A binder for this site has to solve two chemical problems at once. The target's strands display phenylalanines and a methionine, greasy side chains that favor burial, while among and around them sit arginines, lysines and acids, which are costly to strip of water unless they find a partner. Our target is a CSD domain-containing protein from Chloroflexota, possibly just one domain of it, and our binder is a nanobody.

Here is the target: MPKGTIRRLMERGFGFIKTEEEKDFFFHRNDLEGVEFASLNEGQEVEFEKGQGQDGRPKAVKVRLTETQADDDSGDNGGDDGG

And here is the starting nanobody: EVQLVESGGGLVQPGGSLRLSCAASGRTSSIKVMAWYRQAPGKGRELVAGISSGGSTDYADSVKGRFTISRDNAKNTLYLQMNSLRPEDTAVYYCAADTDDLFGYFRTWPGLLEYWGQGTLVTVSS

Modelled complex:
């Protein structure tokens, strides 16, 4: 599953994802899953599928925030000073 | 709102030169990037050259060393000096601009620019 970081968000409803590839991937808000475009921030990590934009340009589809799969690491409420 | 009007296209023999102009009007102080694109018959639209408001430029590999993009801030006019023209440079040339700073992205995603001129035809033929 390709992953990347949101590098740019544009007010007109599209953005660009930085990956380890040379060129950023474009995404449109209509290709988001499980998140609204207005709630995104630059720097967030996303997962996506590589789509075929017209002319073979890098495009991301099915874009979603990377699931934070905490394995139930609950934060302690604080504890004794261990030290 | 921004309006763009191109001029300077025409018929020229291989090896010749043309200078294209693009006059911008309207809310020109909001423009962050301007660029020239071209579309050959039966082909997609491709970047020719772009320029940021800070003066950074980018050229398609196929025109590098032959074409020069420049901007006259006082006249809000974008220029493209085209030298050593080849038949493969035949295309409709479009001026484009955007109020977002798309300068790293408009080569790959030309359709993202918001404002476009109507185009001017350049024909390079012997």
């Amino acid at each position: 599953m390709p992953k990347g970081t949101i590098r740019r968000l544009m007010e007109r409803g599209f953005g660009f994802i930085k990956t380890e590839e040379e060129k950023d991937f474009f995404f449109h808000r209509n290709d988001l899953e499980g998140v609204e475009f207005a709630s995104l921030n630059e720097g967030q990590e996303v997962e996506f599928e590589k789509g075929q934009g017209q002319d073979g340009r890098p495009k991301a589809v099915k874009v979603r925030l990377t699931e934070t799969q905490a394995d139930d690491d609950s934060g302690d409420n604080g504890g004794d000073d261990g030290g | 709102e921004v309006q763009l009007v191109e001029s300077g296209g025409g018929l020229v023999q291989p090896g010749g030169s043309l200078r294209l102009s693009c006059a911008a009007s309207g809310r020109t102080s909001s423009i962050k990037v301007m660029a020239w694109y071209r579309q050959a018959p039966g082909k997609g639209r491709e970047l020719v050259a772009g320029i940021s408001s800070g003066g950074s430029t980018d050229y398609a590999d196929s025109v590098k060393g032959r074409f020069t993009i420049s901007r006259d801030n006082a006249k809000n006019t974008l220029y493209l000096q085209m030298n050593s023209l080849r038949p493969e440079d035949t295309a409709v040339y479009y001026c484009a601009a955007d109020t977002d700073d798309l300068f790293g992205y408009f080569r790959t995603w030309p359709g993202l620019l918001e404002y476009w001129g109507q185009g001017t035809l350049v024909t390079v033929s012997s």

None of these binders has been made or tested; structures and outcomes alike are computed. Residues are numbered sequentially along each chain, not by an antibody scheme. Every mutation falls in the binder's CDR3 loop, and each design is built on and compared with the best so far, the incumbent.

We begin with Y105D, which trades an aromatic ring for a short acid. The starting nanobody has no reliable pose on the target, so we cannot say what Y105 touches. Scoring of Y105D against the target places it below the incumbent in predicted binding. Its pose is also unsettled, so the loss of useful ring packing is only a guess.

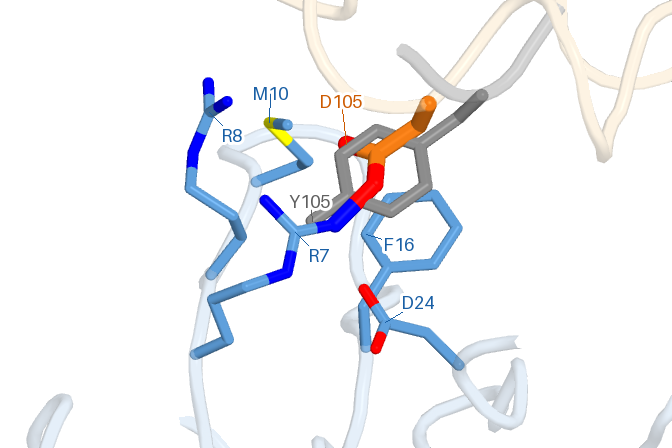
Y105D near target R7, R8, M10, F16 and D24, with the old side chain gray, the new one orange and target residues blue. Each close-up shows one of several predicted models, with close polar atoms joined by dashes; some don't hold up in repeat predictions, and the text doesn't count them.

E114L replaces an acid, whose partners are likewise unknown, with a hydrophobic side chain. Once this mutation is made, the binder is predicted to bind about as before. There is still no dependable pose to interpret, and we keep E114.

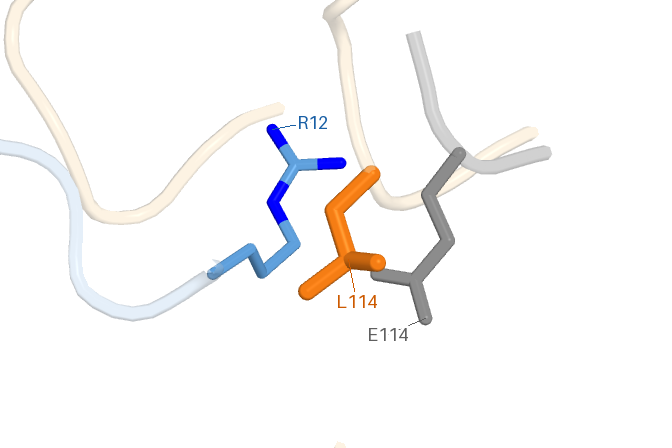
E114L beside target R12.

T108D puts a negative charge in place of a small polar residue, again one without assignable contacts. With T108D, the binder is now expected to bind the target more readily. A pose emerges in which D108 forms a salt bridge with target K23 and a backbone hydrogen bond to target R57. The charge pair plausibly helps locate the loop, and this design becomes the incumbent.

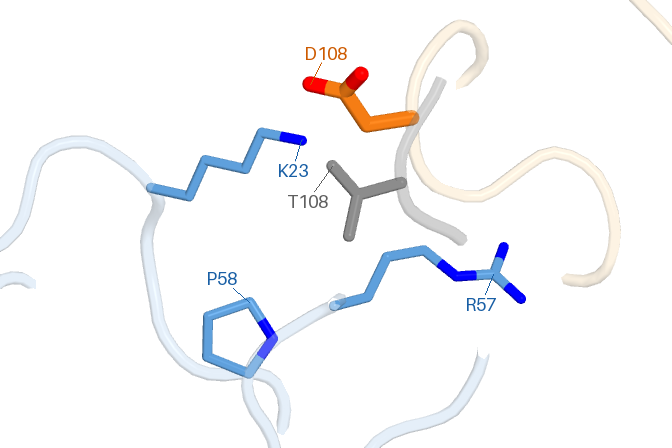
T108D with target K23, R57 and P58.

Now consider D98R+L113F. Binder D98 makes a salt bridge with target R12, which binder L113 only grazes. Under this pair, the modelled interface becomes far weaker. The pose is no longer trustworthy. Facing one arginine with another suggests repulsion, but this design alone cannot separate the two mutations.

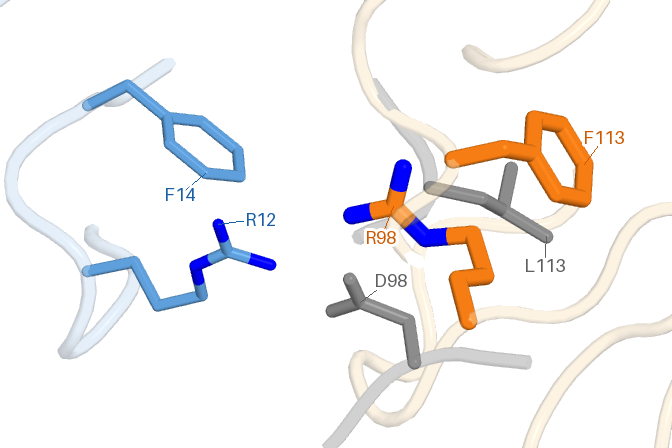
D98R+L113F with target R12 and F14.

L113Y changes only that leucine at the fringe of target R12. The prediction places L113Y below the incumbent. The binder has no clear placement, and so slight an original contact does little to explain why.

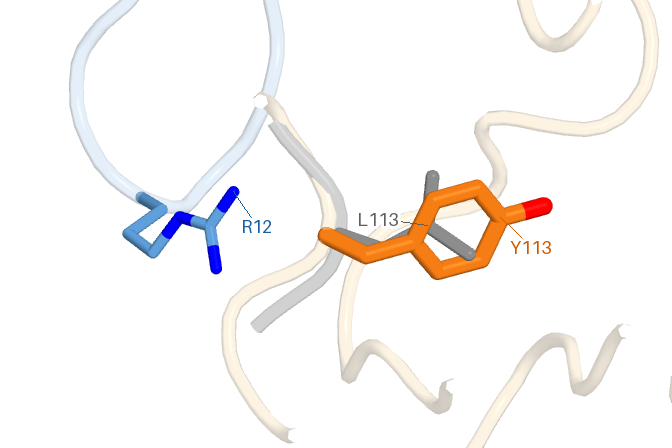
L113Y beside target R12.

Next door, L112F enlarges a leucine that rests against target F14, F16 and F26 and makes a backbone hydrogen bond to target R12. Once phenylalanine is in place, the binder is predicted to hold the target more loosely. No dependable pose remains. Aromatic rings often pair well, but this cluster may have room for a leucine and little more.

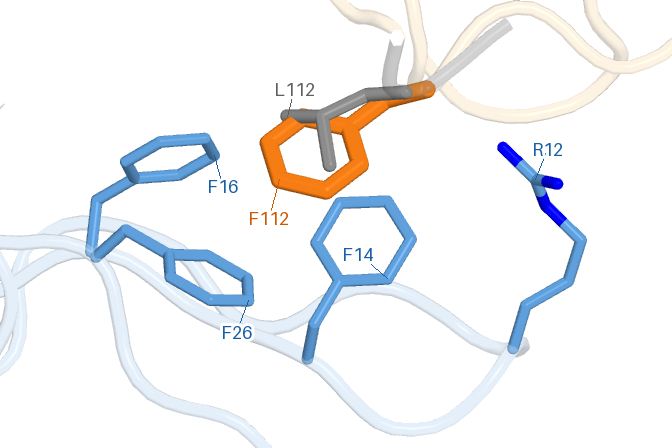
L112F among target R12, F14, F16 and F26.

D100E lengthens an acid by one carbon. Binder D100 lies against target M10 and E11, hydrogen bonds to the backbone of E11 and R12, and forms a salt bridge with R12, despite the nearby like charge of E11. Carrying D100E, the binder is expected to bind much as before. Glutamate keeps all of this except the salt bridge, while binder Y105 loses its packing against target M10. Perhaps the backbone hydrogen bonds matter more here than the charge pair. We stay with D100.

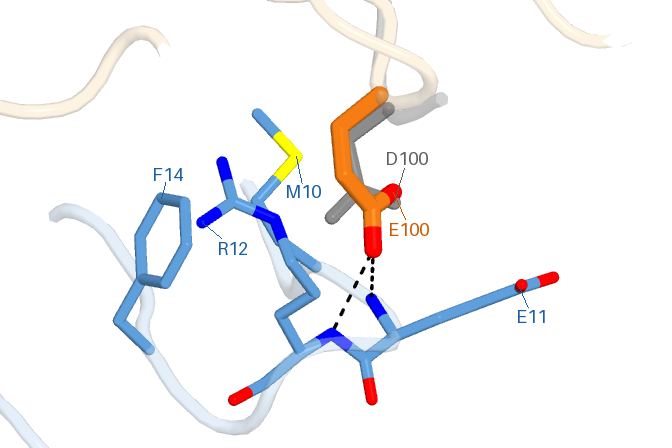
D100E with target M10, E11, R12 and F14.

W109L shrinks a tryptophan that lies across target F16, F26 and R57. Under W109L, the interface is predicted to weaken. The pose becomes uncertain, probably because leucine cannot span two rings and an arginine as the broad indole does.

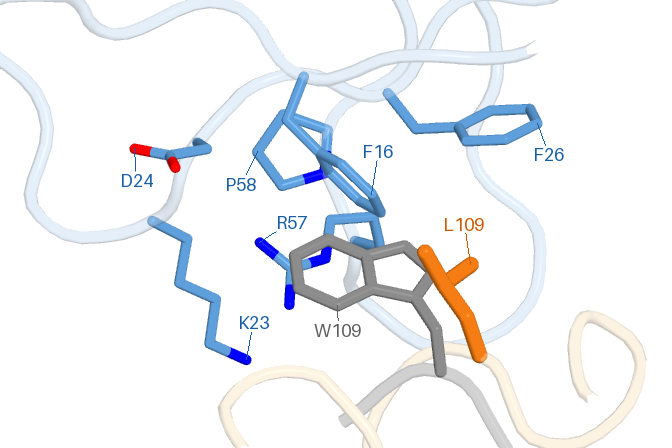
W109L with target residues including F16, F26 and R57.

Now we take L113F alone, at the leucine that brushes target R12. Scoring places its predicted binding level with the incumbent's. Phenylalanine also just brushes R12, and we keep the leucine. This points to D98R as the likely source of harm in the earlier pair, and suggests that tyrosine's difficulty here involves its hydroxyl more than its ring.

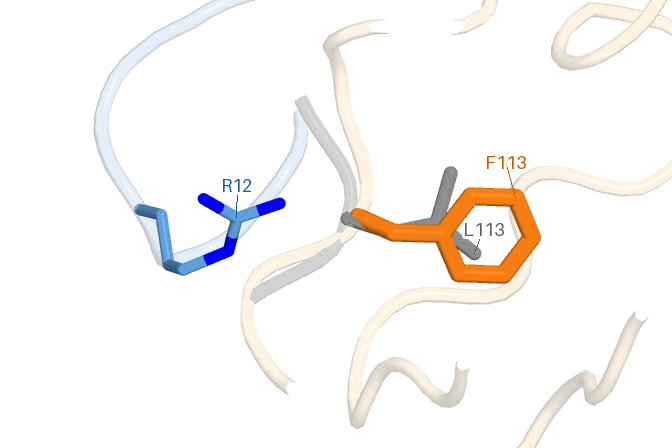
L113F beside target R12, with the old binder laid onto the new pose.

D100F puts a hydrophobic ring where the aspartate meets target M10, E11 and R12. Once this change is made, the binder is expected to bind more loosely. We get no credible pose. Phenylalanine cannot accept the backbone hydrogen bonds that both acids make, which may be why it fares worse than either.

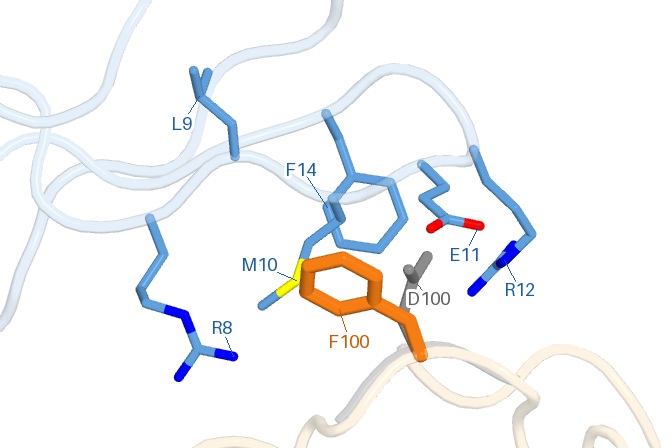
D100F laid onto the earlier design's pose, near target residues including M10, E11 and R12.

L112Y brings a phenol to the position where leucine nestles among target F14, F16 and F26. With L112Y, the binder is predicted to bind far less readily. Its placement is unresolved. Both aromatic replacements lose ground, consistent with crowding, and tyrosine may add the cost of burying a hydroxyl without a partner.

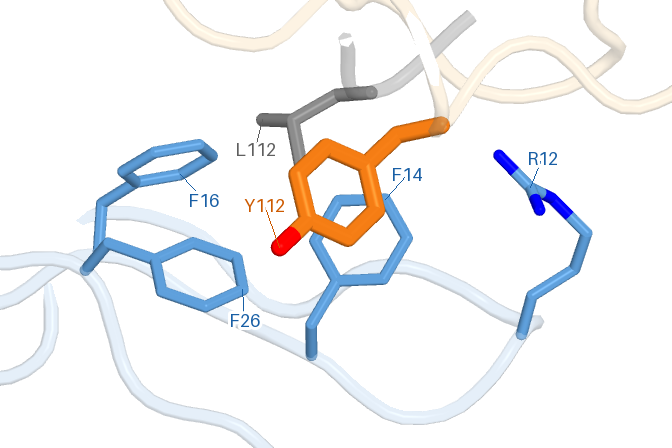
L112Y among target R12, F14, F16 and F26.

G104D+L113I adds an acid at a glycine with no lasting target contact, and shifts the branch point of the leucine grazing target R12. Under this pair, the computed interface becomes stronger. Neither new residue touches the target consistently, so contacts do not explain the gain. Both could restrict the loop's flexibility, but we cannot credit either alone. Both join D108 in the new incumbent.

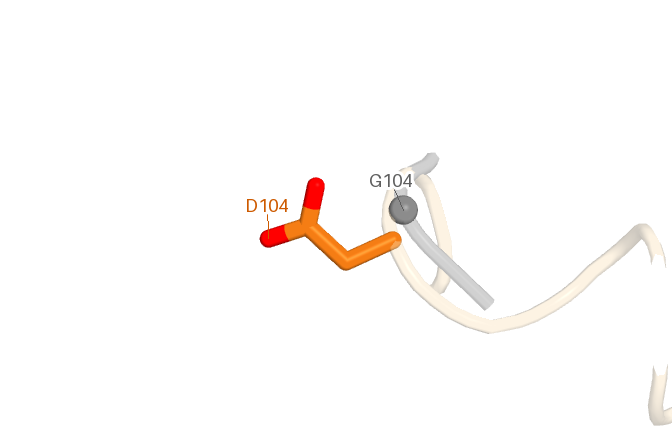
G104D, with no target residue close enough to be drawn.

Y105E+D108G alters two contact residues. Binder Y105 leans on target R8, M10, F16 and D24 and hydrogen bonds to D24, while binder D108 sits against target K23 in a salt bridge. The prediction places this design far below the incumbent. No reliable pose survives. Glutamate gives up the ring and may repel D24, and glycine has no charge to offer K23; either or both could be responsible.

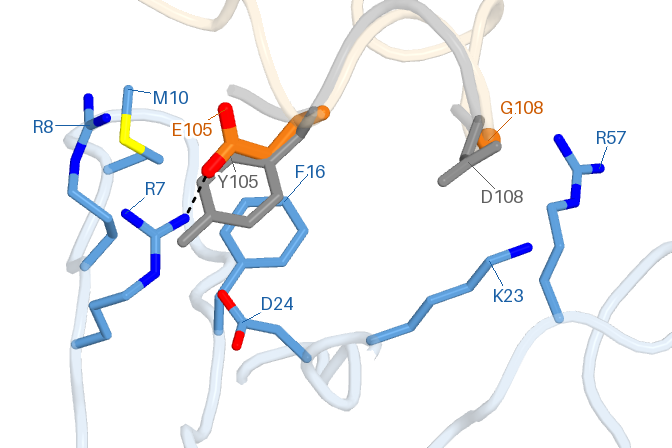
Y105E+D108G with target residues including R8, M10, F16, K23 and D24.

D98E keeps the charge that pairs with target R12 but extends its reach. Once glutamate is in place, the binder is predicted to bind more loosely. The salt bridge persists, so the contacts offer no direct explanation. The longer chain may meet the arginine at a poorer angle, or give up more freedom in doing so.

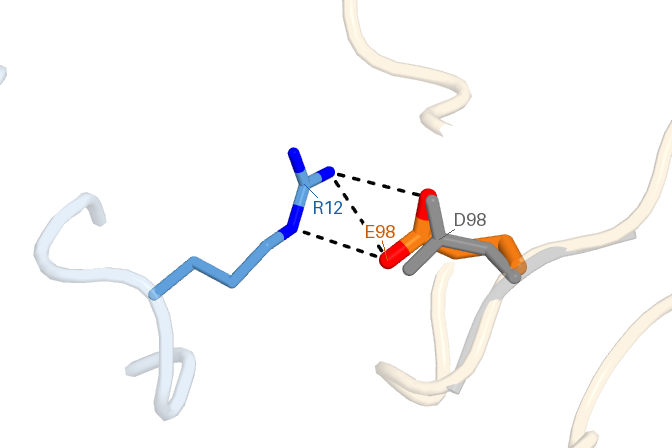
D98E beside target R12.

D100Y offers a ring with a hydroxyl in place of the aspartate that holds the backbone of target E11 and R12. With D100Y, the binder is expected to engage the target far less readily. It has no settled pose. As with phenylalanine, a bulky neutral ring seems a poor substitute for a carboxylate against this target loop.

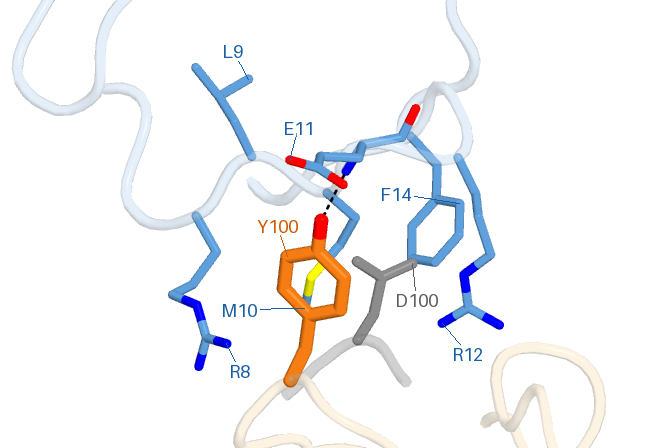
D100Y near target residues including M10, E11 and R12.

F106L trims a phenylalanine that makes no sustained contact with the target. Under F106L, the modelled interface becomes far stronger. Leucine makes no sustained contact either, so the cause is not visible at the interface. One possibility is that the smaller side chain lets CDR3 settle into its binding shape more easily. We carry this mutation forward.

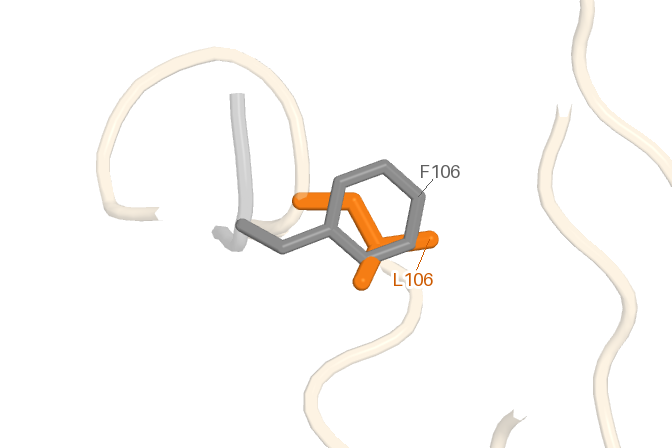
F106L, with no target residue close enough to be drawn.

The best design overall is therefore G104D+F106L+T108D+L113I, which ranks far above the start in predicted binding and has a confidently modelled interface.

Its sequence is: EVQLVESGGGLVQPGGSLRLSCAASGRTSSIKVMAWYRQAPGKGRELVAGISSGGSTDYADSVKGRFTISRDNAKNTLYLQMNSLRPEDTAVYYCAADTDDLFDYLRDWPGLIEYWGQGTLVTVSS

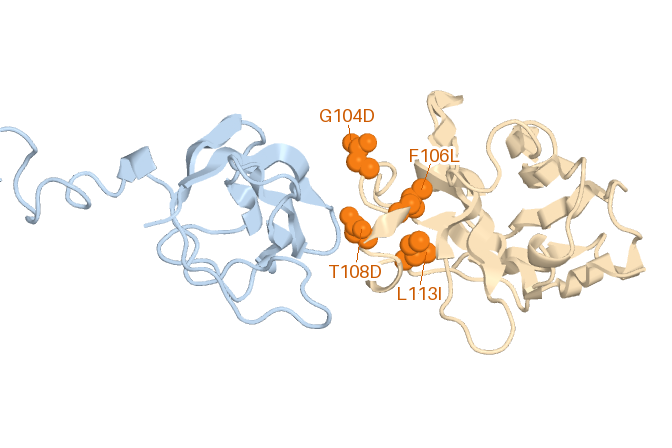
The whole final complex, with the target pale blue, the binder pale orange and the side chains that differ from the start as orange spheres.

So what does this target want? The predictions favor a CDR3 that covers its hydrophobic face with side chains of particular sizes. Binder L112 fits against target F14, F16 and F26, and the broad W109 spans target F16, F26, R57 and K59. Binder Y105 combines ring packing with a hydrogen bond to target D24, while L102, never varied here, covers target M10 and F14.

Around that core, they favor acids facing the target's basic residues. Binder D108 pairs with target K23, and D101, also unvaried, with target R8. Binder D98, D100 and E114 all pair with target R12. Position 98 prefers the short aspartate, position 100 accepts either acid, and the need for E114 is unproven.

Away from steady contact, the predictions favor leucine at 106, and aspartate at 104 together with isoleucine at 113, perhaps through loop shape. They argue against aromatic rings at 100 or 112, tyrosine at 113, shrinking W109 to leucine, exchanging Y105 for an acid and, most likely, a positive charge at 98.